# Side-chain replacements in a nanobody against a Bacteroidales ABM domain protein

The target was an ABM domain-containing protein from Bacteroidales, possibly a single domain of a longer chain. Its binding site spanned helices, strands and loops, and mixed hydrophobic side chains with many histidines and arginines.

Target sequence: MIVITRNMKVAKDFTNRVIEDLSHPSAVSKAEGFIRRDVLINRDAEDFDIIKMIIYWENKESLTKWHGSKEHQQGHIERHKQQKESGKEPINRKALNLTIEEYEVVYSLLAE

Starting nanobody (VHH) sequence: EVQLVESGGGLVQPGRSLTLSCAASGFISKLRGIGWYRQAPGKQRELVAAIIFGSPFYIDSVRGRFTISRDNAKNSIYLQMNSLRPEDTALYYCARDFDDYIVLDDDLYWGQGTQVTVSS

Co-folded model of the target and the binder:
Amino acid sequence: MIVITRNMKVAKDFTNRVIEDLSHPSAVSKAEGFIRRDVLINRDAEDFDIIKMIIYWENKESLTKWHGSKEHQQGHIERHKQQKESGKEPINRKALNLTIEEYEVVYSLLAE
Amino acid sequence: EVQLVESGGGLVQPGRSLTLSCAASGFISKLRGIGWYRQAPGKQRELVAAIIFGSPFYIDSVRGRFTISRDNAKNSIYLQMNSLRPEDTALYYCARDFDDYIVLDDDLYWGQGTQVTVSS
């Protein structure tokens, strides 16, 4: 089991736009080996929020297969089309302070 | 930030080979995914080959004919294209992995690409 983390630090007046863009259904929910995706928020700081997206995959092969799939590419094309049609500006990459990390899950304790 | 510039295209006969090059301005070893896309006239841009989380990936129509490689010392990626067919005719682009969740300002920029034309 692997976990991808996407870590963002955003200005408070930008937080809702970022959460909105992250909180959409995706064809990934039907992909083989996809387990779960969560969007987390920490609002403790005065002048910024921390947003984390945590993505669980069964293995690296399933993750790689999804990224190379036509469904993934079509989803990307459709999001760019919708963003252009909406008239909203694309999000500036630097405003996210985005970092991405990959972890191997070595132990899980589940509720009974 | 990483900027990517494609080169190595040309006009070749069917069955011949070409090597495409992609020069990067930043360290490519830090990218989660980087690859080659192509767009034939009147068609959507499609992924051809990529290095995704350190592993090579190929679409079925090029598997066994094309080879992607990375040279960290030259800060470059390559696409070796063997046994070229007329259907491989397209404008080829090098690009980093797109963000699947957020439309980012720098995901909207493609380079000029490098033209590959396979014709007798």
């Amino acid at each position: 089991m692997i976990v991808i983390t996407r870590n963002m630090k955003v200005a408070k007046d930008f937080t809702n736009r970022v959460i909105e863009d992250l909180s959409h259904p995706s064809a990934v929910s039907k992909a083989e080996g996809f387990i779960r995706r969560d969007v987390l928020i920490n609002r403790d700081a005065e002048d910024f929020d921390i947003i984390k997206m945590i993505i669980y995959w069964e293995n690296k092969e399933s993750l790689t297969k999804w990224h190379g799939s036509k469904e993934h590419q079509q989803g990307h094309i459709e999001r760019h089309k919708q963003q252009k049609e909406s008239g909203k500006e694309p999000i500036n990459r630097k405003a996210l302070n985005l970092t991405i990390e990959e972890y191997e899950v070595v132990y899980s304790l589940l509720a009974e | 930030e990483v900027q990517l510039v494609e080169s190595g295209g040309g006009l070749v006969q069917p069955g011949r080979s070409l090597t495409l090059s992609c020069a990067a301005s930043g360290f490519i070893s830090k990218l989660r995914g980087i690859g080659w896309y192509r767009q034939a006239p009147g068609k959507q841009r499609e992924l051809v080959a990529a290095i995704i989380f350190g592993s090579p990936f190929y679409i079925d129509s090029v598997r066994g004919r094309f080879t992607i490689s990375r040279d960290n010392a030259k800060n470059s990626i390559y696409l070796q294209m063997n046994s070229l067919r007329p259907e491989d005719t397209a404008l080829y682009y090098c690009a980093r992995d797109f963000d699947d969740y957020i439309v980012l300002d720098d995901d909207l920029y493609w380079g000029q690409g490098t033209q590959v034309t396979v014709s007798s």

All structures and binding changes described here were computed rather than measured. Each variant was compared with the parent sequence, meaning the best design up to that point. Replacements were always in the binder, and numbering runs sequentially along each chain, without an antibody scheme.

## F53Y

The first replacement added a hydroxyl to F53 in CDR2, which lay against target I4 and L63 and made a backbone hydrogen bond to K60. Relative to the parent sequence, F53Y was predicted to be neutral for binding. Tyrosine preserved those contacts, suggesting that the hydroxyl was tolerated but had little to offer. Phenylalanine stayed.

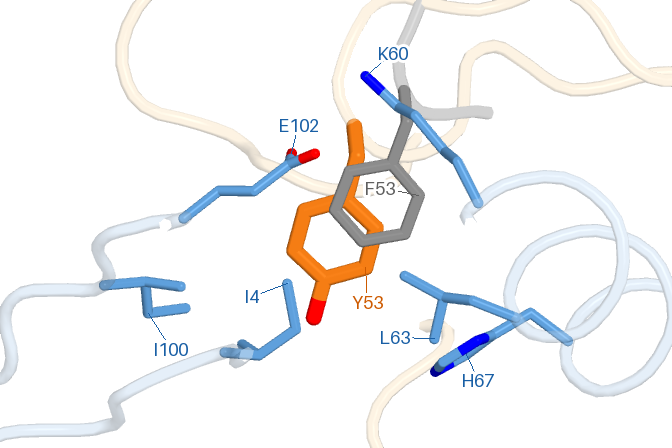
F53Y near target I4, K60 and L63, with the old side chain gray, the new one orange and target residues blue. Only one of the repeated predictions is pictured each time, with dashes for its possible hydrogen bonds; some don't hold up in repeat predictions, and the text doesn't count them.

## F57P

F57, also in CDR2, rested on target G68 and was changed to proline. With F57P in place, the binder appeared in the model to underperform the parent sequence, and the variant was dropped. No reliable bound structure emerged. Glycine leaves a helix surface open to a flat ring, so losing that ring may have mattered, as may proline's constraint on the backbone.

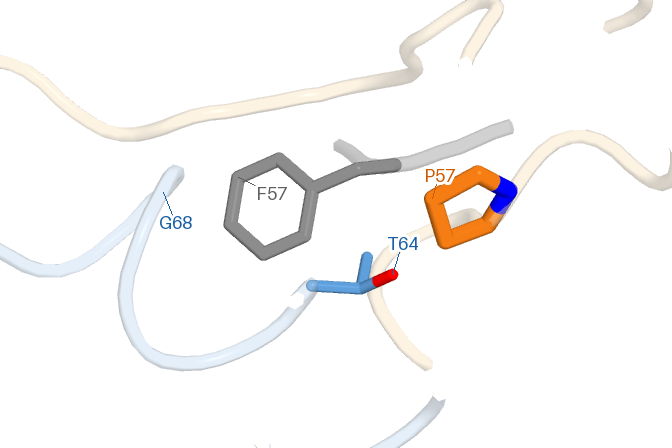
F57P beside target T64 and G68.

## Y101D

Aspartate replaced Y101 in CDR3, whose ring touched target R6, L22, R37, M53 and I55. Predicted binding improved, and this variant became the parent sequence. D101 formed salt bridges with target R6 and R37 and a backbone hydrogen bond to H24. Elsewhere, binder F53 gained contact with target I100, and binder D107 with target H76. A carboxylate probably suited the neighboring arginines well enough to outweigh the lost hydrophobic packing.

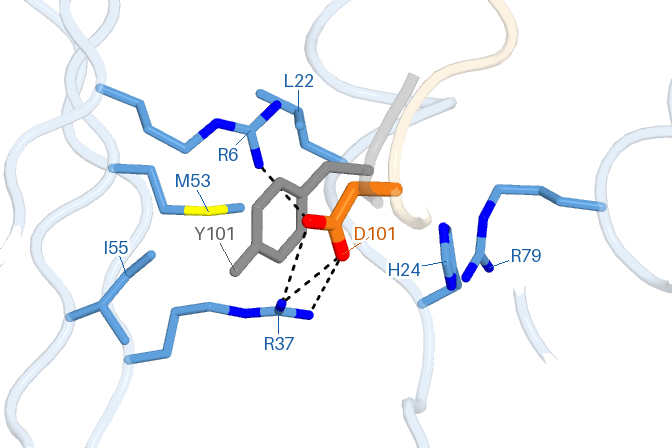
Y101D among target R6, L22, H24, R37, M53 and I55.

## D106G

This replacement removed the side chain of D106 in CDR3, which lay against target R93 and formed a salt bridge with it. The prediction made D106G likely detrimental relative to the parent sequence, so aspartate was retained. Glycine had no persistent target contact, and binder D105 lost its packing against target I91. The missing charge pair was the simplest explanation, perhaps compounded by a looser loop.

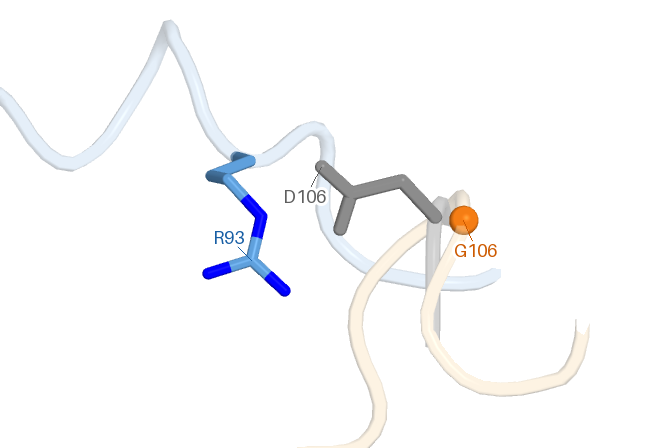
D106G beside target R93.

## F57R

Binder F57, now touching both T64 and G68 on the target, was changed to arginine. With F57R in place, the modelled binder fell far short of the parent sequence and was set aside. Its placement on the target was uncertain. A flexible, charged chain was presumably a poor substitute for a nonpolar ring on this helix face.

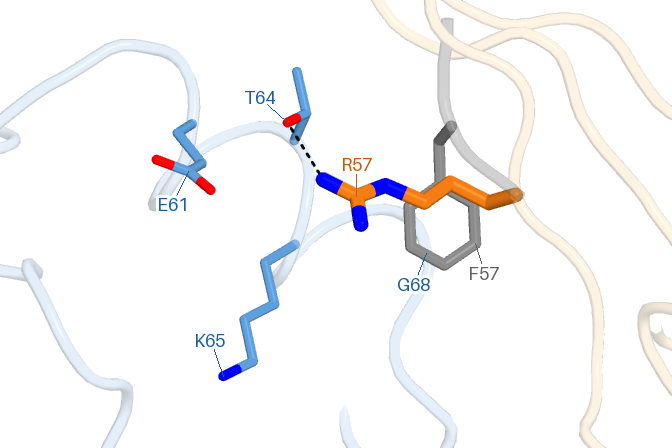
F57R near target E61, T64, K65 and G68.

## R32K

Lysine replaced R32 in CDR1, which contacted target I100 and hydrogen-bonded to its backbone. Computed binding improved, and R32K was carried forward. K32 kept the packing against target I100 but lost the hydrogen bond, so the contacts did not explain the gain. The slimmer side chain may simply have fitted more easily.

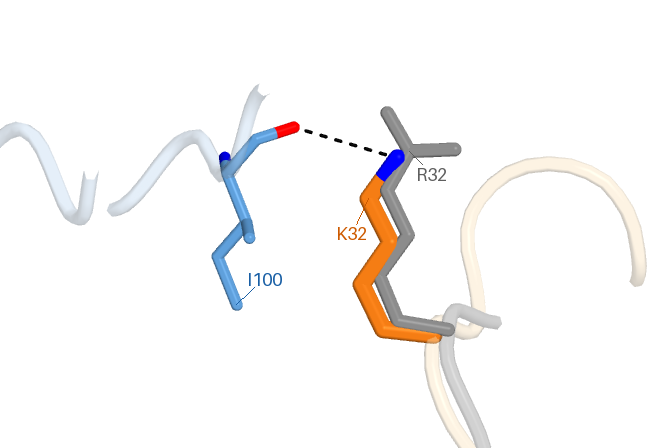
R32K beside target I100.

## D105Y

Tyrosine was placed at D105 in CDR3. The aspartate lay along target I91 and N92, with a main-chain hydrogen bond to I91 and further hydrogen bonds to N92 and the R93 backbone. D105Y was expected to be neutral relative to the parent sequence and was not adopted. Tyrosine kept the main-chain bond, touched target P90 and I91, and hydrogen-bonded to E89. The new contacts seemingly offset those given up.

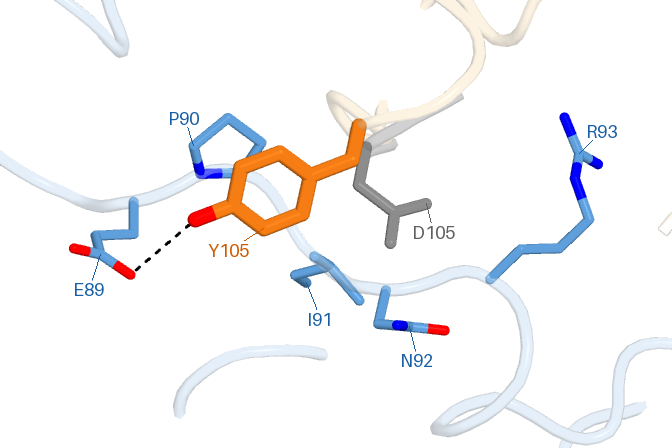
D105Y along target E89, P90, I91, N92 and R93.

## D107H

Histidine replaced D107 in CDR3, which touched target H76 and formed a salt bridge with R93. With D107H in place, the binder was predicted to trail the parent sequence, so D107 remained. Histidine still touched target H76 but offered R93 only a hydrogen bond, and binder D97 lost its hydrogen bond to target H72. As at binder position 106, negative charge appeared to suit this arginine.

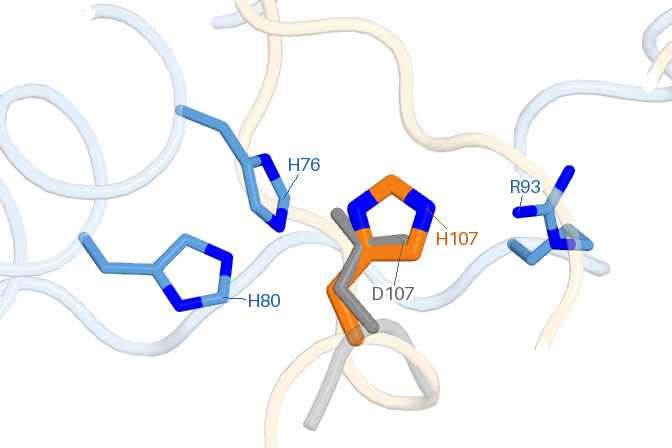
D107H near target H76, H80 and R93.

## S55E

S55 in CDR2, which only grazed target K60 and T64, became glutamate. Modelled binding was essentially unaffected, and the parent sequence stood. E55 reached target K60 without forming a salt bridge, while binder D105 and L108 gained contact with target P90. These additions were apparently worth little overall.

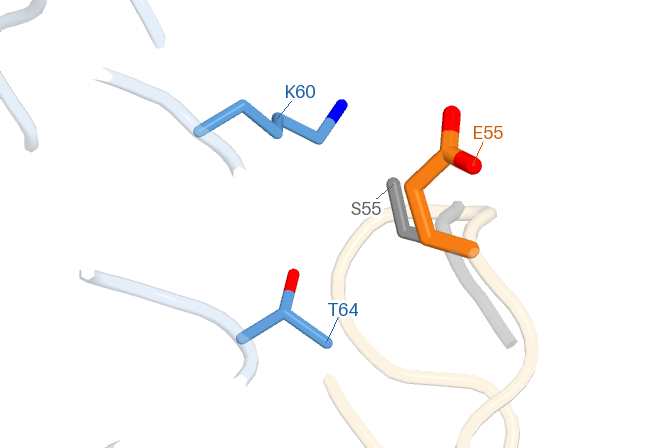
S55E beside target K60 and T64.

## V103Y

Tyrosine replaced V103 in CDR3, which sat against target R79, H80 and Q83 and shared a main-chain hydrogen bond with I91. Against the parent sequence, V103Y was computed to be neutral, and valine was kept. Tyrosine preserved that bond, added a backbone hydrogen bond to target D21, and spread across H80, Q83, K84, K88, E89 and P90. Binder D97, however, lost its bond to target H72, which may have offset the wider footprint.

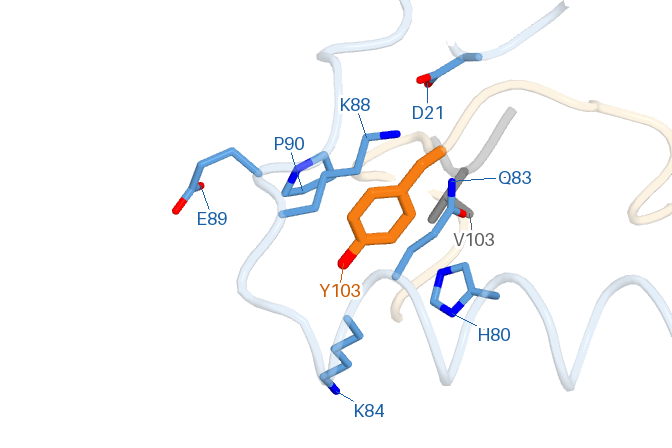
V103Y among target D21, H80, Q83, K84, K88, E89 and P90.

## R96L

Binder R96, at the base of CDR3, touched target R93 despite their shared positive charge. It was changed to leucine. With R96L in place, the binder was predicted to underperform the parent sequence by a wide margin, and arginine stayed. No dependable binding arrangement was found, leaving the cause unclear. Binder R96 may have helped organize its own acidic loop, so an apparent repulsion was not necessarily safe to remove.

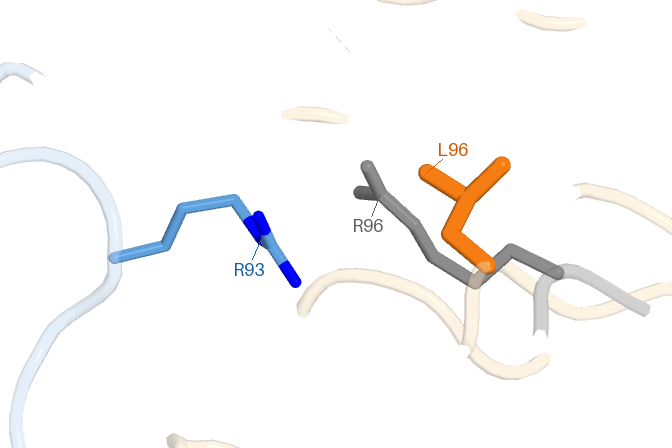
R96L beside target R93.

## I102L

I102 in CDR3, which contacted target L22 and I91, was exchanged for its isomer leucine. Predicted binding improved, making this variant the parent sequence. L102 lay against target D21 and L22, and neighboring binder D101 gained a hydrogen bond to target H24. Moving the side-chain branch away from the backbone may have let this stretch of loop settle more comfortably.

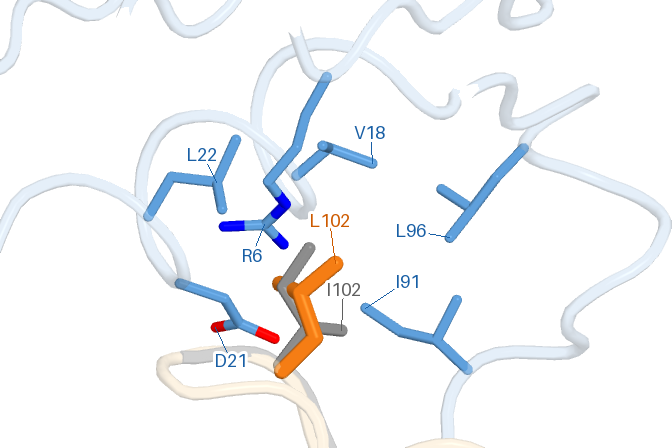
I102L among target V18, D21, L22, I91 and L96.

## S55F

Phenylalanine replaced binder S55, which now rested on target T64. Relative to the parent sequence, S55F was predicted to be detrimental, and it was discarded. The ring touched target K60, E61 and T64, so it did not lack contacts. Since glutamate had been tolerated, the cost may have come from putting hydrophobic bulk over a polar patch.

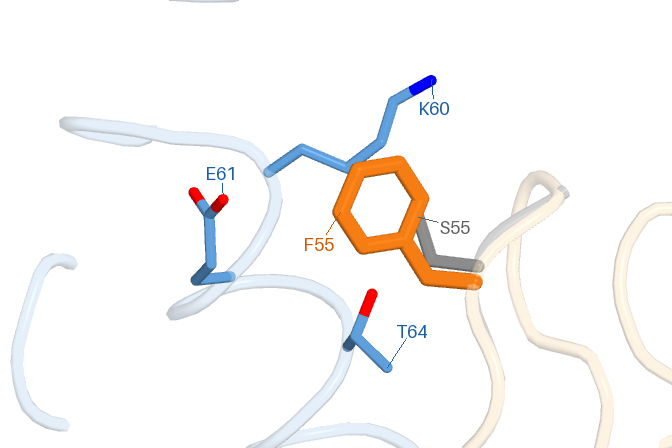
S55F near target K60, E61 and T64.

## D100S

D100 in CDR3 touched target W66 and hydrogen-bonded to both W66 and H72. With serine in its place, the binder appeared in the model to lag behind the parent sequence, so aspartate was retained. S100 touched target H72 and made a backbone hydrogen bond to R79, but both earlier bonds disappeared. Binder D97 also lost its bond to target H72, and binder D101 its contact with target L22. The carboxylate probably helped position its neighbors.

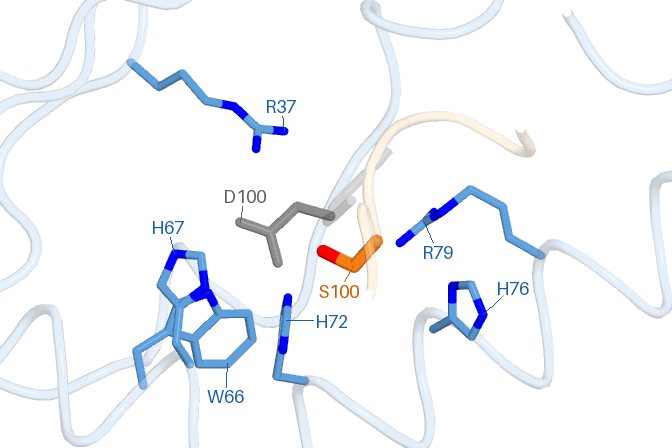
D100S near target W66, H72 and R79.

## F57Y

This replacement added a hydroxyl to binder F57, which lay over target G68. Computed binding suffered, and phenylalanine was kept. Tyrosine touched target T64 and G68 and hydrogen-bonded to the G68 backbone, while binder S55 lost contact with target T64. The contacts gave no clear explanation, though the new bond may not have repaid the cost of stripping water from the hydroxyl.

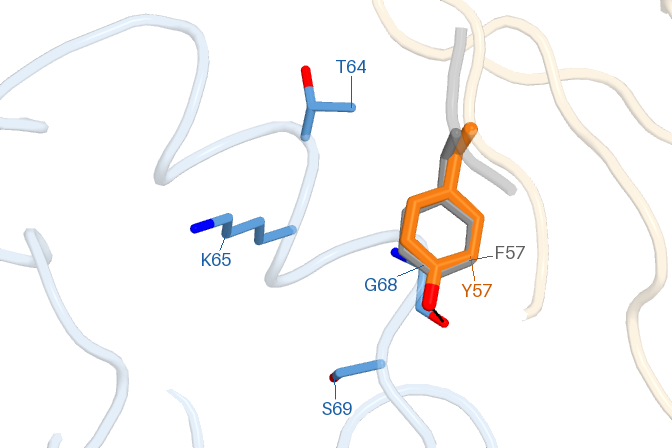
F57Y beside target T64, K65, G68 and S69.

## F53Q + L108Q

Glutamine replaced both F53 in CDR2 and L108 in CDR3. The phenylalanine touched target I4, K60, L63, H67 and I100, and the leucine touched target H80. The pair was expected to be strongly detrimental relative to the parent sequence and was rejected. The variant could not be placed on the target with confidence. Lost hydrophobic packing was a plausible cause, but neither replacement could be blamed individually.

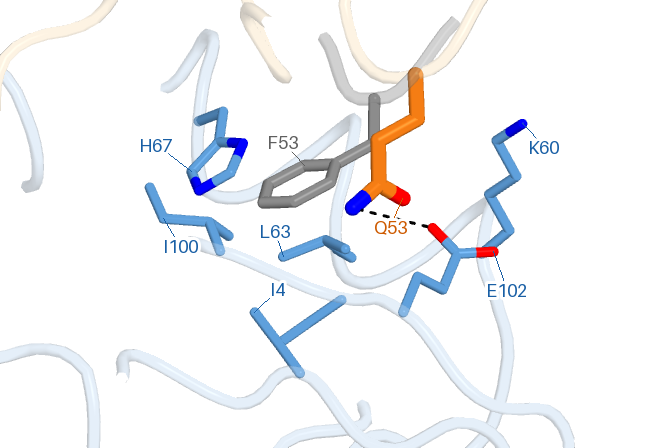
F53Q among target I4, K60, L63, H67, I100 and E102.

## G33T + F98S

Threonine replaced G33 in CDR1, which had no lasting target contact. Serine replaced F98 in CDR3, which touched target H76 and made a backbone hydrogen bond to H72. With both in place, the binder was predicted to outbind the parent sequence, and the pair was carried forward.

T33 only brushed target H67, while S98 stayed against target H76, made a backbone hydrogen bond to it and hydrogen-bonded to H80. Binder Q44, D97 and D101 gained contacts with target I77, H76 and M53, respectively. Losses included the bond from binder D100 to target W66 and the salt bridge from binder D101 to target R6. Small polar side chains may have suited the histidine-rich surface, but neither replacement was tested alone.

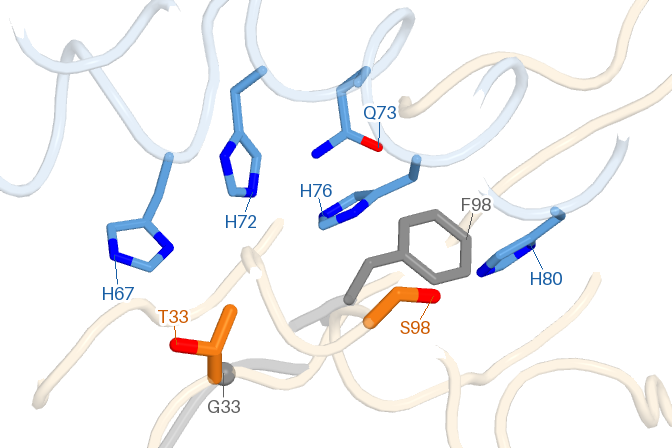
G33T + F98S near target H67, H72, Q73, H76 and H80.

## S55D + D105N

Binder S55, in marginal contact with target K60 and T64, became aspartate. Binder D105, lying along the target from P90 to R93, became asparagine. Modelled binding was about unchanged, and neither replacement was kept. D55 formed a salt bridge with target K60. N105 retained the hydrogen bonds to the backbones of target I91 and R93 but lost the one to N92, along with some packing. The two effects may have been small or may have cancelled.

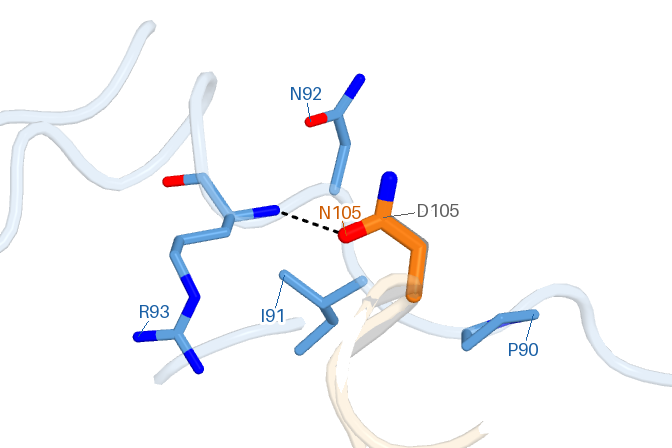
D105N along target P90, I91, N92 and R93.

## V103E

Glutamate replaced binder V103, still seated against target R79, H80 and Q83. V103E was predicted to be detrimental relative to the parent sequence, so valine remained. E103 kept the main-chain bond to target I91 and hydrogen-bonded to H80, but no longer touched R79. Binder D97, D101 and L104 lost contacts with target H67, M53 and L96, respectively. Because the larger tyrosine had been tolerated, charge was a likelier problem than size.

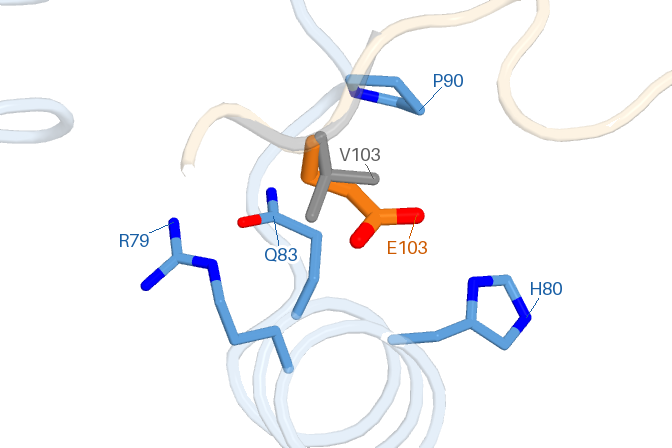
V103E near target R79, H80, Q83 and P90.

## What this target wanted from a binder

The best design combined R32K + G33T + F98S + Y101D + I102L. It was predicted to bind far better than the starting nanobody, and its interface was modelled with confidence.

Final nanobody sequence: EVQLVESGGGLVQPGRSLTLSCAASGFISKLKTIGWYRQAPGKQRELVAAIIFGSPFYIDSVRGRFTISRDNAKNSIYLQMNSLRPEDTALYYCARDSDDDLVLDDDLYWGQGTQVTVSS

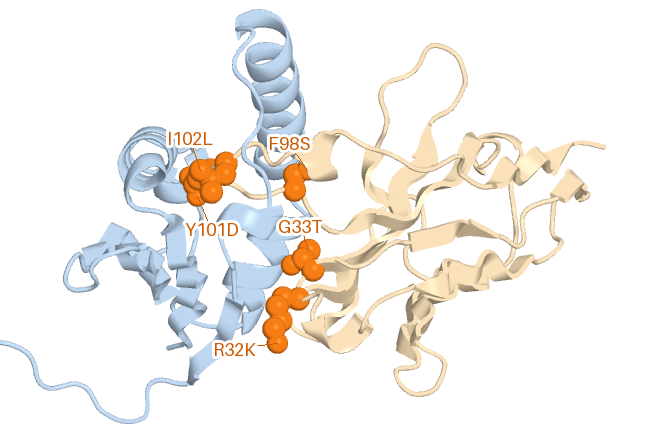
The final complex, with the target pale blue, the binder pale orange and side chains that differ from the start shown as orange spheres.

CDR3 carried most of the interface, and the predictions favored aspartates facing the target's arginines. In the final model, binder D99 paired with target R6, binder D101 with target R37, and binder D106 and D107 with target R93. Polar side chains at binder D97, S98 and D100 hydrogen-bonded to the target's histidines. Between these groups, the predictions favored leucine at binder position 102 and an uncharged residue at 103. Binder positions 103 and 105 both held target I91 through the main chain, which may explain why each tolerated tyrosine.

Outside CDR3, the predictions favored lysine over arginine at binder position 32 and phenylalanine over every alternative tried at 57. Either phenylalanine or tyrosine served at 53, and serine or an acidic residue at 55. Threonine at 33 was supported only together with serine at 98.

The predictions argued against removing the binder's carboxylates at 100, 106 or 107, placing glutamate at 103 or phenylalanine at 55, and making 53 and 108 polar together. They also strongly favored keeping binder R96 over leucine, despite the like charge facing it on the target.